Engineer: The target is DUF2591 domain-containing protein from Nitrosomonadaceae, possibly one domain of a longer chain, and the binder is an antibody Fv with heavy chain H: and light chain L:, each numbered sequentially.
Target sequence: MKVSELKDELLDYWVAKASDIAEVHVVDSNCLVNGSRWKPSVDWAQGGPIIEREGINLSHSLEPGSEHCTAYMRSGRHRQKGLTPLIAAMRCYVDFKFGDAVTD
Starting Fv sequences: VH: QVQLVQSGAEVRKPGASVTVSCKTSGYTFTDFQIVWVRQAPGQGLEWMGVISRDDENNYFAQKFKGRVTLTRDTSTSTVFMELSSLRSDDTAIYYCARKAVLRYGKSLIEAYVFWGQGTLVTVSS VL: DIVMTQSPLSLPVTPGEAASISCRSSQSLLSLNGYSFLDWYLQKPGQSPQLLIYLESKRFTGVPHRFSGSGSGTEFTLKISRVEAEDVGVYYCMQSLGLPTFGQGTKVEIK

Modelled complex:
């Protein structure tokens, strides 16, 4: 599966894998870490620390009707887009750890 | 086919250290964590720890902290478990295992599907 | 740590009879959608453990339908409807809510 296609609980699952979290599960569209809700792609309290720690850059496109947020590493590599800054950043993080595709 | 092949049986005296290796094949080594589980004679399974992908986030059961070291060699696709300050009650079969992702509807559950054959470590005076 | 307690620890059975193994956790293993983070493993004599049941009640691929799991958030049961000779071994429950812990095991043997 392409990282650019990851969304919702599947994106959040792979962010947990990228972070080497020991126990992560997806149960009926809920990504759970130690039994608690894990949503770094929508919750700034969870995704923000990843952005800060990893030094993820964000930019916005003016083009309407597209995924207008772009994220990339300081090297300019692992570029990913998203409808929100968190989605773009979390895809960028997964790309950084696993490349642009992950095993289904 | 995913395979985990462990090193052979070891005999040690109390106070020594032992290293058990787990050579992996059939998957991209860096994509999955390896866990270690042991089983004393006539006793149950005991989860020991997991080696993270970046070595900075290894997790250990509290009982083993400070005595277990987990390392890897990416060039040989091998994980190493070292147990130090051995005691007679460390006599056990040591297993390496890898999780598989199990799909059920919209759920993704990880469970220990792939196991090494086990390595007997005997600690005796 | 989450403590897992199994009973009985030894279970002699006659082939063709049903068997029932219980597992209790020191805290709820329940997920948001009503499934529990509880797995069952079988270790046949001289073999490595093998997965039987995950997420409380889901059979792993290739596991015979005579195996079934059920439970609540803290109490769980593995049933074997008709024990066969190949079912001999030690059965373990394991929780995966936190860092994993196993029950003590239940040895099933032919009497």
């Amino acid at each position: 599966m392409k990282v650019s296609e990851l969304k919702d609980e599947l994106l959040d699952y792979w962010v947990a894998k990228a972070s080497d979290i020991a126990e992560v599960h997806v149960v009926d569209s809920n990504c759970l870490v130690n039994g608690s809700r894990w949503k770094p792609s929508v919750d700034w309290a969870q995704g923000g620390p990843i952005i800060e720690r990893e030094g993820i850059n964000l930019s916005h496109s003016l083009e309407p009707g597209s995924e207008h947020c772009t994220a990339y590493m300081r090297s300019g590599r692992h570029r990913q887009k998203g409808l929100t800054p968190l989605i773009a950043a979390m895809r960028c993080y997964v790309d950084f750890k696993f490349g642009d595709a992950v095993t289904d | 086919q995913v395979q985990l092949v462990q090193s052979g049986a070891e005999v040690r005296k109390p106070g020594a250290s032992v290293t058990v290796s787990c050579k992996t094949s059939g998957y991209t080594f860096t994509d999955f964590q390896i866990v270690w589980v042991r089983q004393a004679p006539g006793q149950g399974l005991e989860w020991m720890g997991v080696i993270s992908r970046d070595d900075e986030n290894n997790y250990f059961a509290q009982k083993f902290k400070g005595r277990v070291t987990l390392t890897r060699d990416t060039s040989t696709s091998t994980v190493f478990m070292e147990l130090s300050s051995l005691r007679s009650d460390d006599t056990a079969i040591y297993y390496c295992a890898r999780k598989a992702v199990l799909r059920y509807g919209k759920s993704l559950i990880e469970a220990y599907v792939f196991w090494g054959q086990g390595t007997l470590v005997t600690v005796s005076s | 740590d989450i403590v897992m307690t199994q009973s009985p620890l030894s279970l002699p059975v006659t082939p063709g009879e049903a068997a029932s193994i219980s597992c209790r956790s020191s805290q709820s293993l329940l997920s948001l959608n009503g499934y529990s983070f509880l797995d069952w493993y079988l270790q046949k004599p001289g073999q490595s453990p093998q997965l039987l049941i995950y997420l409380e009640s889901k059979r792993f691929t290739g596991v015979p339908h005579r195996f079934s799991g059920s439970g609540s958030g803290t109490e769980f049961t593995l049933k074997i409807s008709r024990v066969e000779a190949e079912d001999v071994g030690v059965y373990y429950c394991m929780q995966s809510l936190g860092l994993p812990t196993f029950g003590q095991g239940t040895k099933v043997e032919i009497k």

Analyst: Structures and effects alike come from computed models and interface scoring, not from experiment.

Engineer: The first mutant is H:Arg53Asn/L:Asn33Gln, in CDR-H2 and CDR-L1. What happens?

Analyst: Predicted binding is reduced, so the starting design stays the current lead. Neither model settles on a reliable pose, so no contacts can be compared. The heavy-chain mutation trades a long, charged side chain for a short, neutral one, but the contacts can't say whether that matters.

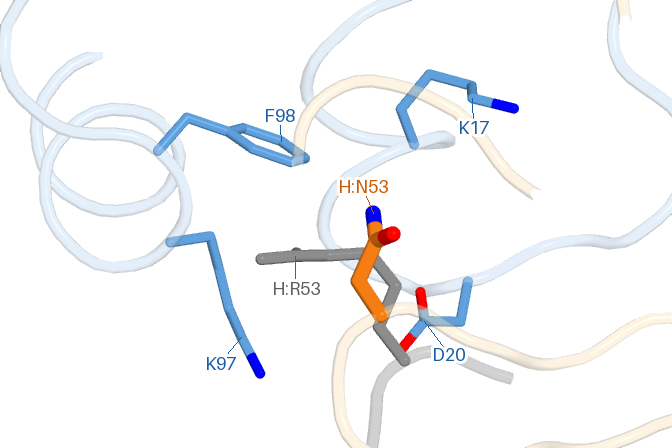
Close-up of H:Arg53Asn, with the old side chain in gray, the new one in orange and target Lys17, Asp20, Lys97 and Phe98 in blue. These views use one predicted model apiece and draw its polar contacts as dashes; the text goes by what most predictions agree on, which may be fewer bonds.

Engineer: Next, in CDR-H3, H:Leu108Pro/H:Glu110Leu.

Analyst: This one is expected to be a weaker binder, and the lead is unchanged. The binding pose is again too uncertain to read. Proline stiffens a loop and leucine removes a negative charge; either may contribute, but that is only a guess.

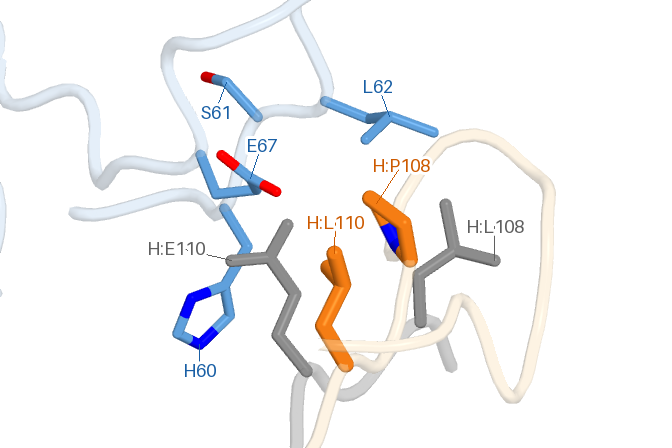
Close-up of H:Leu108Pro/H:Glu110Leu, with the old binder laid onto the new pose and target His60, Ser61, Leu62 and Glu67 drawn.

Engineer: Now the light chain: L:Leu32Glu in CDR-L1 with L:Gly98Lys in CDR-L3.

Analyst: Predicted affinity rises, and both mutations carry forward in a new current lead. The pose is now clear enough to read. L:Glu32 packs against target Arg37 and forms a salt bridge with it, so opposite charges probably help here. L:Lys98 makes only light contact with target Glu23 and Asn34. The old pose is unreliable, so what Leu32 and Gly98 did before is unknown.

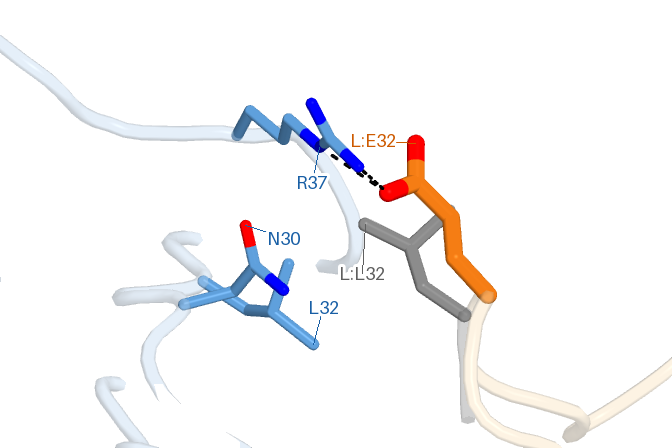
Close-up of L:Leu32Glu, with target Asn30, Leu32 and Arg37 drawn.

Engineer: On that lead, what does L:Tyr35Trp/L:Leu97Arg do, in CDR-L1 and CDR-L3?

Analyst: Predicted binding is greatly reduced, so neither mutation is kept. In the lead, L:Tyr35 packs on target Val27 and Asp28, and L:Leu97 on target Gly35. The mutant has no dependable pose to show what replaces those contacts. A charged arginine may suit Leu97's packing spot poorly, though the two mutations can't be separated.

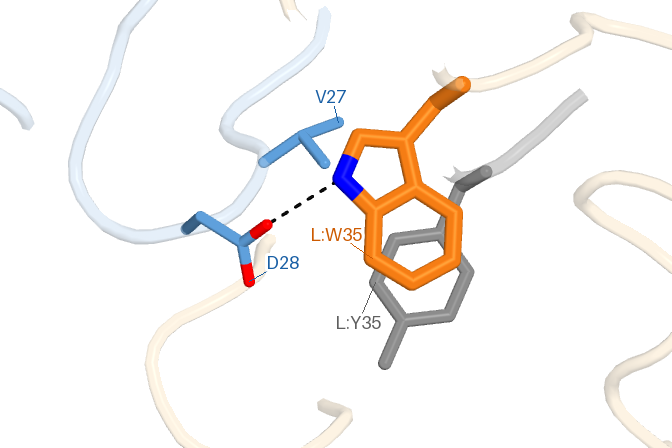
Close-up of L:Tyr35Trp, with target Val27 and Asp28 drawn.

Engineer: Then a triple mutant: H:Leu108Val in CDR-H3, with L:Lys98Ser/L:Pro100His in CDR-L3.

Analyst: It is expected to be a weaker binder, and the lead stands. Before the change, H:Leu108 packs on target Val26 and pairs with it backbone to backbone, L:Lys98 lightly touches target Glu23 and Asn34, and L:Pro100 packs on Glu23. None of these can be traced reliably afterwards. Losing lysine's positive charge near Glu23 is one plausible cost among three changes.

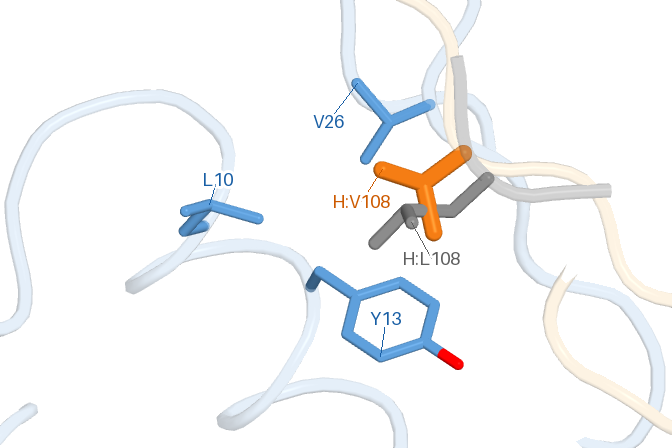
Close-up of H:Leu108Val, with target Leu10, Tyr13 and Val26 drawn.

Engineer: How about L:Phe37Trp/L:Ser96Tyr, again in CDR-L1 and CDR-L3?

Analyst: Predicted affinity falls, and the lead is kept. L:Phe37 originally packs on target His25, Val27 and Leu32, while L:Ser96 only grazes Glu23 and His25. Both replacements are bulkier, which may disturb a close fit, but the new pose is too unsure to confirm it.

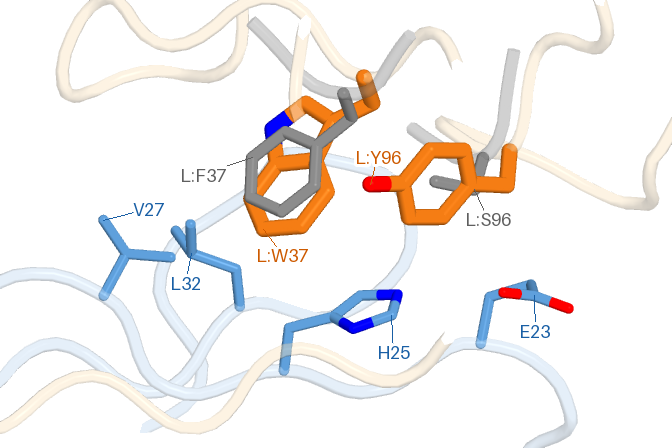
Close-up of L:Phe37Trp/L:Ser96Tyr, with target Glu23, His25, Val27 and Leu32 drawn.

Engineer: H:Arg53Asn comes up again, this time with L:Leu97Ser.

Analyst: Predicted binding is reduced here too, so the lead doesn't change. H:Arg53 packs on target Asp20 and Phe98, and its side chain hydrogen-bonds to the backbone of Lys97. H:Asn53 keeps the Phe98 packing and its own backbone's bond to Asp20, but loses the rest. L:Leu97's packing on Gly35 shrinks to slight contact with Asn34 and Gly35. Both new side chains are smaller, which probably costs contact.

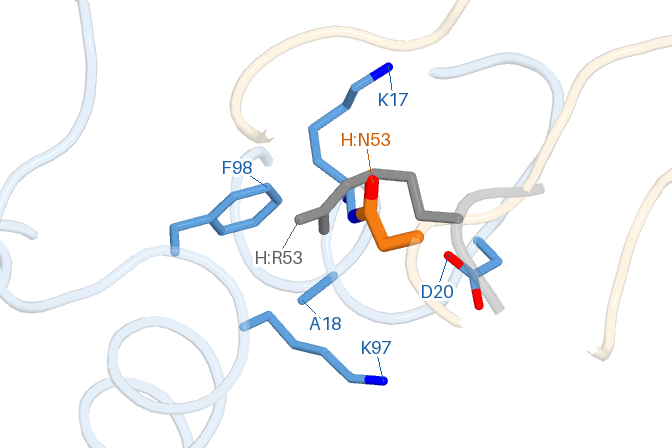
Close-up of H:Arg53Asn, with target Lys17, Ala18, Asp20, Lys97 and Phe98 drawn.

Engineer: The same CDR-H2 position now becomes aromatic: H:Arg53Tyr/H:Tyr59Arg, plus L:Tyr35Val in CDR-L1.

Analyst: This triple mutant is expected to be a stronger binder and becomes the current lead, with all three mutations carried forward. H:Tyr53 packs on target Lys17, Asp20 and Phe98, giving up Arg53's bond to the Lys97 backbone. H:Arg59 adds a salt bridge with Glu23, whereas Tyr59 only packed on Ala22. L:Val35 keeps the Val27 packing but loses Asp28. An aromatic ring beside Phe98 is a likely benefit, though its share can't be isolated.

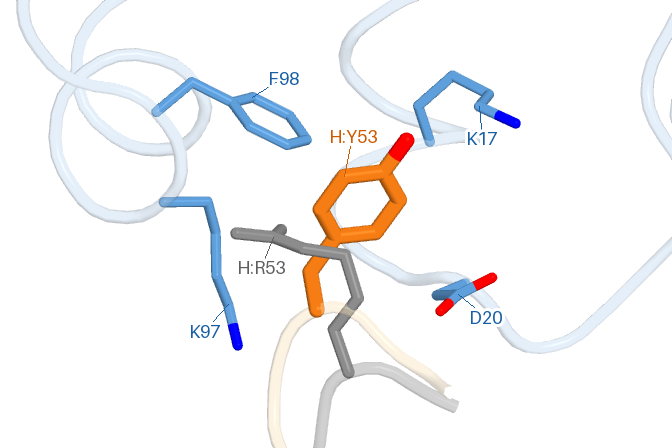
Close-up of H:Arg53Tyr, with target Lys17, Asp20, Lys97 and Phe98 drawn.

Engineer: From there, H:Asp31Ser in CDR-H1, H:Ser107Pro in CDR-H3 and L:Ser96Val in CDR-L3?

Analyst: Predicted affinity falls sharply, and the lead stays put. H:Asp31 had packed on and hydrogen-bonded to target Thr103; H:Ser31 barely reaches it. H:Ser107's side-chain bond to the Asp28 backbone disappears, as does L:Ser96's backbone bond to His25, although L:Val96 packs on Glu23. Proline has no hydroxyl to replace serine's, a probable part of the loss.

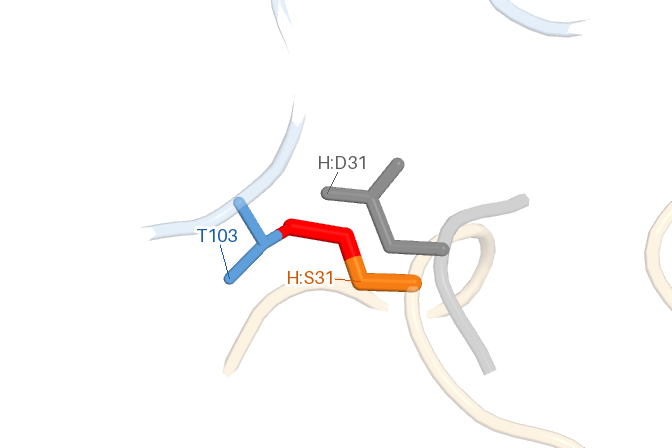
Close-up of H:Asp31Ser, with target Thr103 drawn.

Engineer: A milder pair next: H:Phe32Tyr in CDR-H1 and H:Ser107Thr in CDR-H3.

Analyst: Predicted binding is reduced, so neither is kept. Locally the contacts don't explain it: H:Tyr32 packs on target Thr103, which Phe32 scarcely touched, and H:Thr107 keeps Ser107's bond to the Asp28 backbone while adding packing on Val27. Elsewhere, H:Gln33's bond to Asp20 and H:Tyr53's packing on it are lost, which may outweigh those gains.

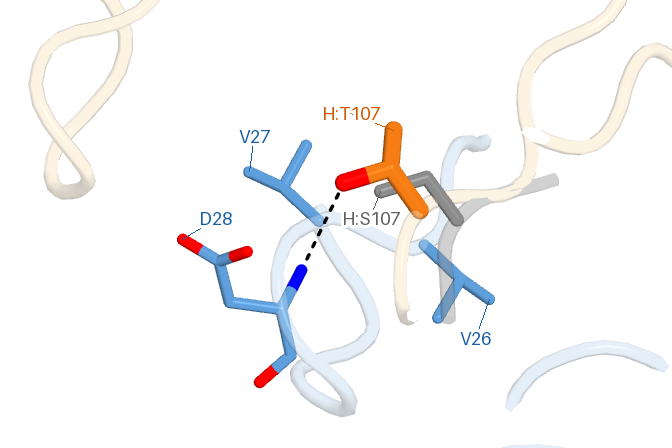
Close-up of H:Ser107Thr, with target Val26, Val27 and Asp28 drawn.

Engineer: What of L:Asn33Leu/L:Leu99Trp, in CDR-L1 and CDR-L3?

Analyst: Predicted binding is improved, and both mutations enter the new current lead. L:Leu33 still packs on target Val27, Asn30 and Leu32, but gives up Asn33's side-chain bond to the Val27 backbone. L:Trp99, like Leu99, only brushes Glu23. H:Arg59 also loses its salt bridge with Glu23. A nonpolar side chain probably suits Val27 and Leu32, but the contacts explain the gain only partly.

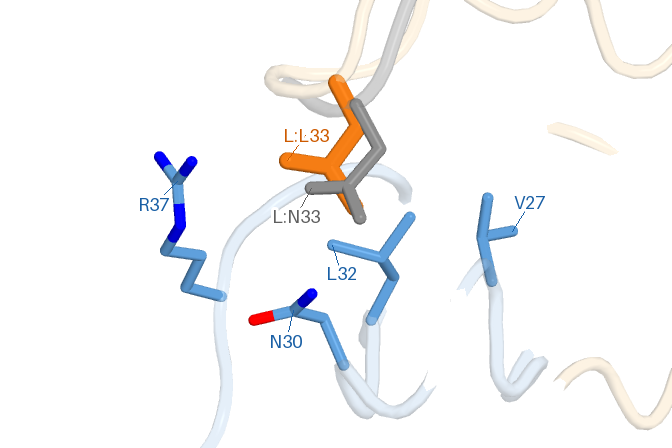
Close-up of L:Asn33Leu, with target Val27, Asn30, Leu32 and Arg37 drawn.

Engineer: Now H:Lys99His in CDR-H3, with L:Leu97Ser/L:Pro100Glu in CDR-L3.

Analyst: It is expected to be a weaker binder, and the lead holds. H:Lys99 had a salt bridge with target Glu23; H:His99 makes no lasting contact. L:Leu97's packing on Asn34 becomes slight contact for L:Ser97. L:Glu100 still packs on Glu23, as Pro100 did, but now sets negative against negative. Less favorable charge around Glu23 is the likely problem.

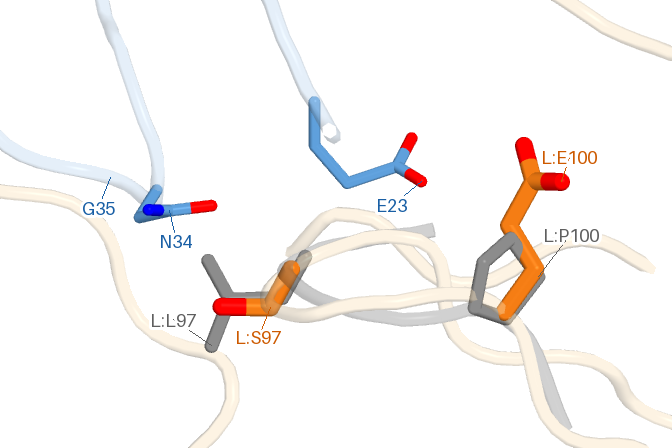
Close-up of L:Leu97Ser/L:Pro100Glu, with target Glu23, Asn34 and Gly35 drawn.

Engineer: And in CDR-L1, L:Glu32Asn/L:Phe37His?

Analyst: Predicted affinity drops by a wide margin, so both are dropped. L:Glu32 forms a salt bridge with target Arg37, packs on Ser36 and pairs with Gly35 backbone to backbone; L:Phe37 packs on His25, Val27 and Leu32. The mutant's pose can't be trusted in detail. Neutral asparagine cannot make that salt bridge, which may account for some of the damage.

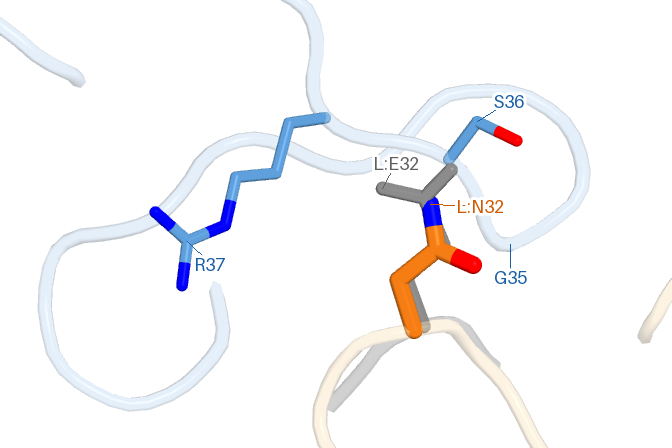
Close-up of L:Glu32Asn, with target Gly35, Ser36 and Arg37 drawn.

Engineer: Back to CDR-H2 with H:Tyr53Asp, joined by L:Ser31Thr in CDR-L1.

Analyst: Predicted binding is much reduced, and the lead is retained. H:Tyr53 packs on target Lys17 and Phe98 and hydrogen-bonds to Lys17. H:Asp53 loses all that and places its negative charge near Asp20, a probable source of repulsion. H:Asp54's salt bridge with Lys97 goes too. L:Thr31 packs on Leu32 instead of Gly35.

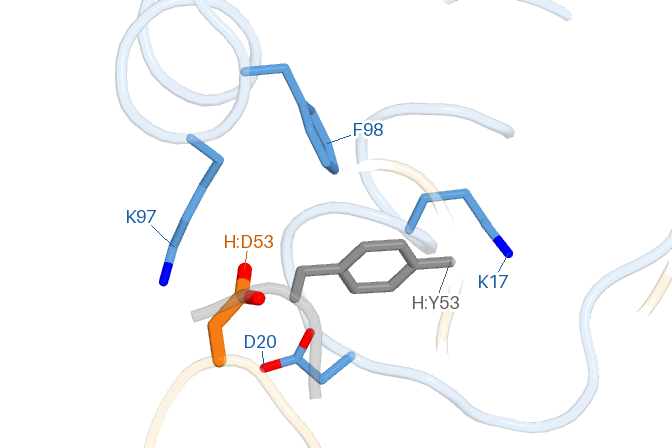
Close-up of H:Tyr53Asp, with target Lys17, Asp20, Lys97 and Phe98 drawn.

Engineer: Finally, H:Asp31His in CDR-H1 with L:Pro100Ser in CDR-L3?

Analyst: Predicted affinity rises, and both mutations are carried forward. H:Asp31 packed on target Trp14 and Thr103 and hydrogen-bonded to Thr103. H:His31 instead packs on Phe98 and Val102, and its side chain bonds to the Phe98 backbone. L:Pro100 only packed on Glu23, while L:Ser100 hydrogen-bonds to it through both backbone and side chain. A small polar residue probably suits Glu23 there.

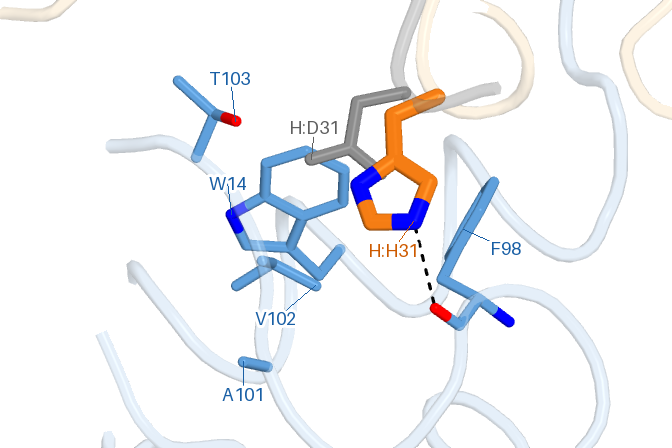
Close-up of H:Asp31His, with target Trp14, Phe98, Ala101, Val102 and Thr103 drawn.

Engineer: Which design ends up as the overall best?

Analyst: That last mutant, with a large predicted improvement over the start. It carries H:Asp31His/H:Arg53Tyr/H:Tyr59Arg and L:Leu32Glu/L:Asn33Leu/L:Tyr35Val/L:Gly98Lys/L:Leu99Trp/L:Pro100Ser.
Final Fv sequences: VH: QVQLVQSGAEVRKPGASVTVSCKTSGYTFTHFQIVWVRQAPGQGLEWMGVISYDDENNRFAQKFKGRVTLTRDTSTSTVFMELSSLRSDDTAIYYCARKAVLRYGKSLIEAYVFWGQGTLVTVSS VL: DIVMTQSPLSLPVTPGEAASISCRSSQSLLSELGVSFLDWYLQKPGQSPQLLIYLESKRFTGVPHRFSGSGSGTEFTLKISRVEAEDVGVYYCMQSLKWSTFGQGTKVEIK

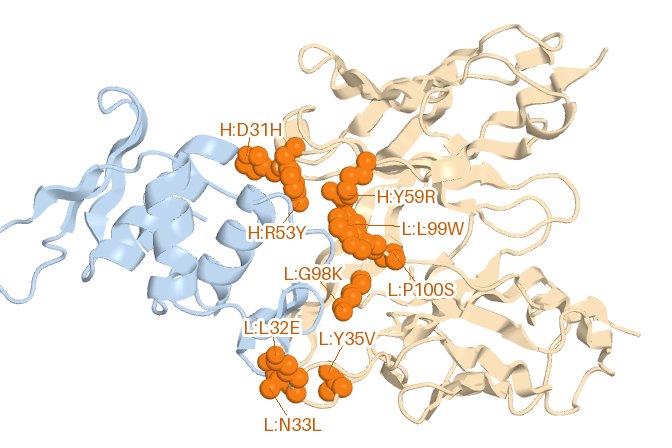
The whole final complex, with the target in pale blue, the binder in pale orange and the side chains that differ from the start as orange spheres.

Engineer: So what does this target want from a binder?

Analyst: Every mutant combines mutations, so these are leanings, not isolated effects. Around target Lys17, Asp20 and Phe98, the predictions favor an aromatic tyrosine at H:53; asparagine does worse twice, and aspartate, beside Asp20, much worse. At H:31, histidine against Phe98 and Val102 is favored, while serine fares badly.

Near target Glu23, they favor lysine at H:99 and L:98 and a small polar serine at L:100, where histidine and glutamate both sit in weaker mutants. Near target Arg37, they favor an acid at L:32.

The strand around target His25, Val27 and Leu32 calls for nonpolar side chains: leucine at L:33, valine at L:35 and phenylalanine at L:37, where tryptophan and histidine both lose out. Leucine also looks best kept at H:108, against Val26, and at L:97, near Asn34. Serine at H:107 holds the Asp28 backbone, and neither proline nor threonine improves on it.

Above all, the predictions advise against placing acids beside Asp20 or Glu23, shrinking side chains that pack well, or giving up the charge pairs with Glu23 and Arg37.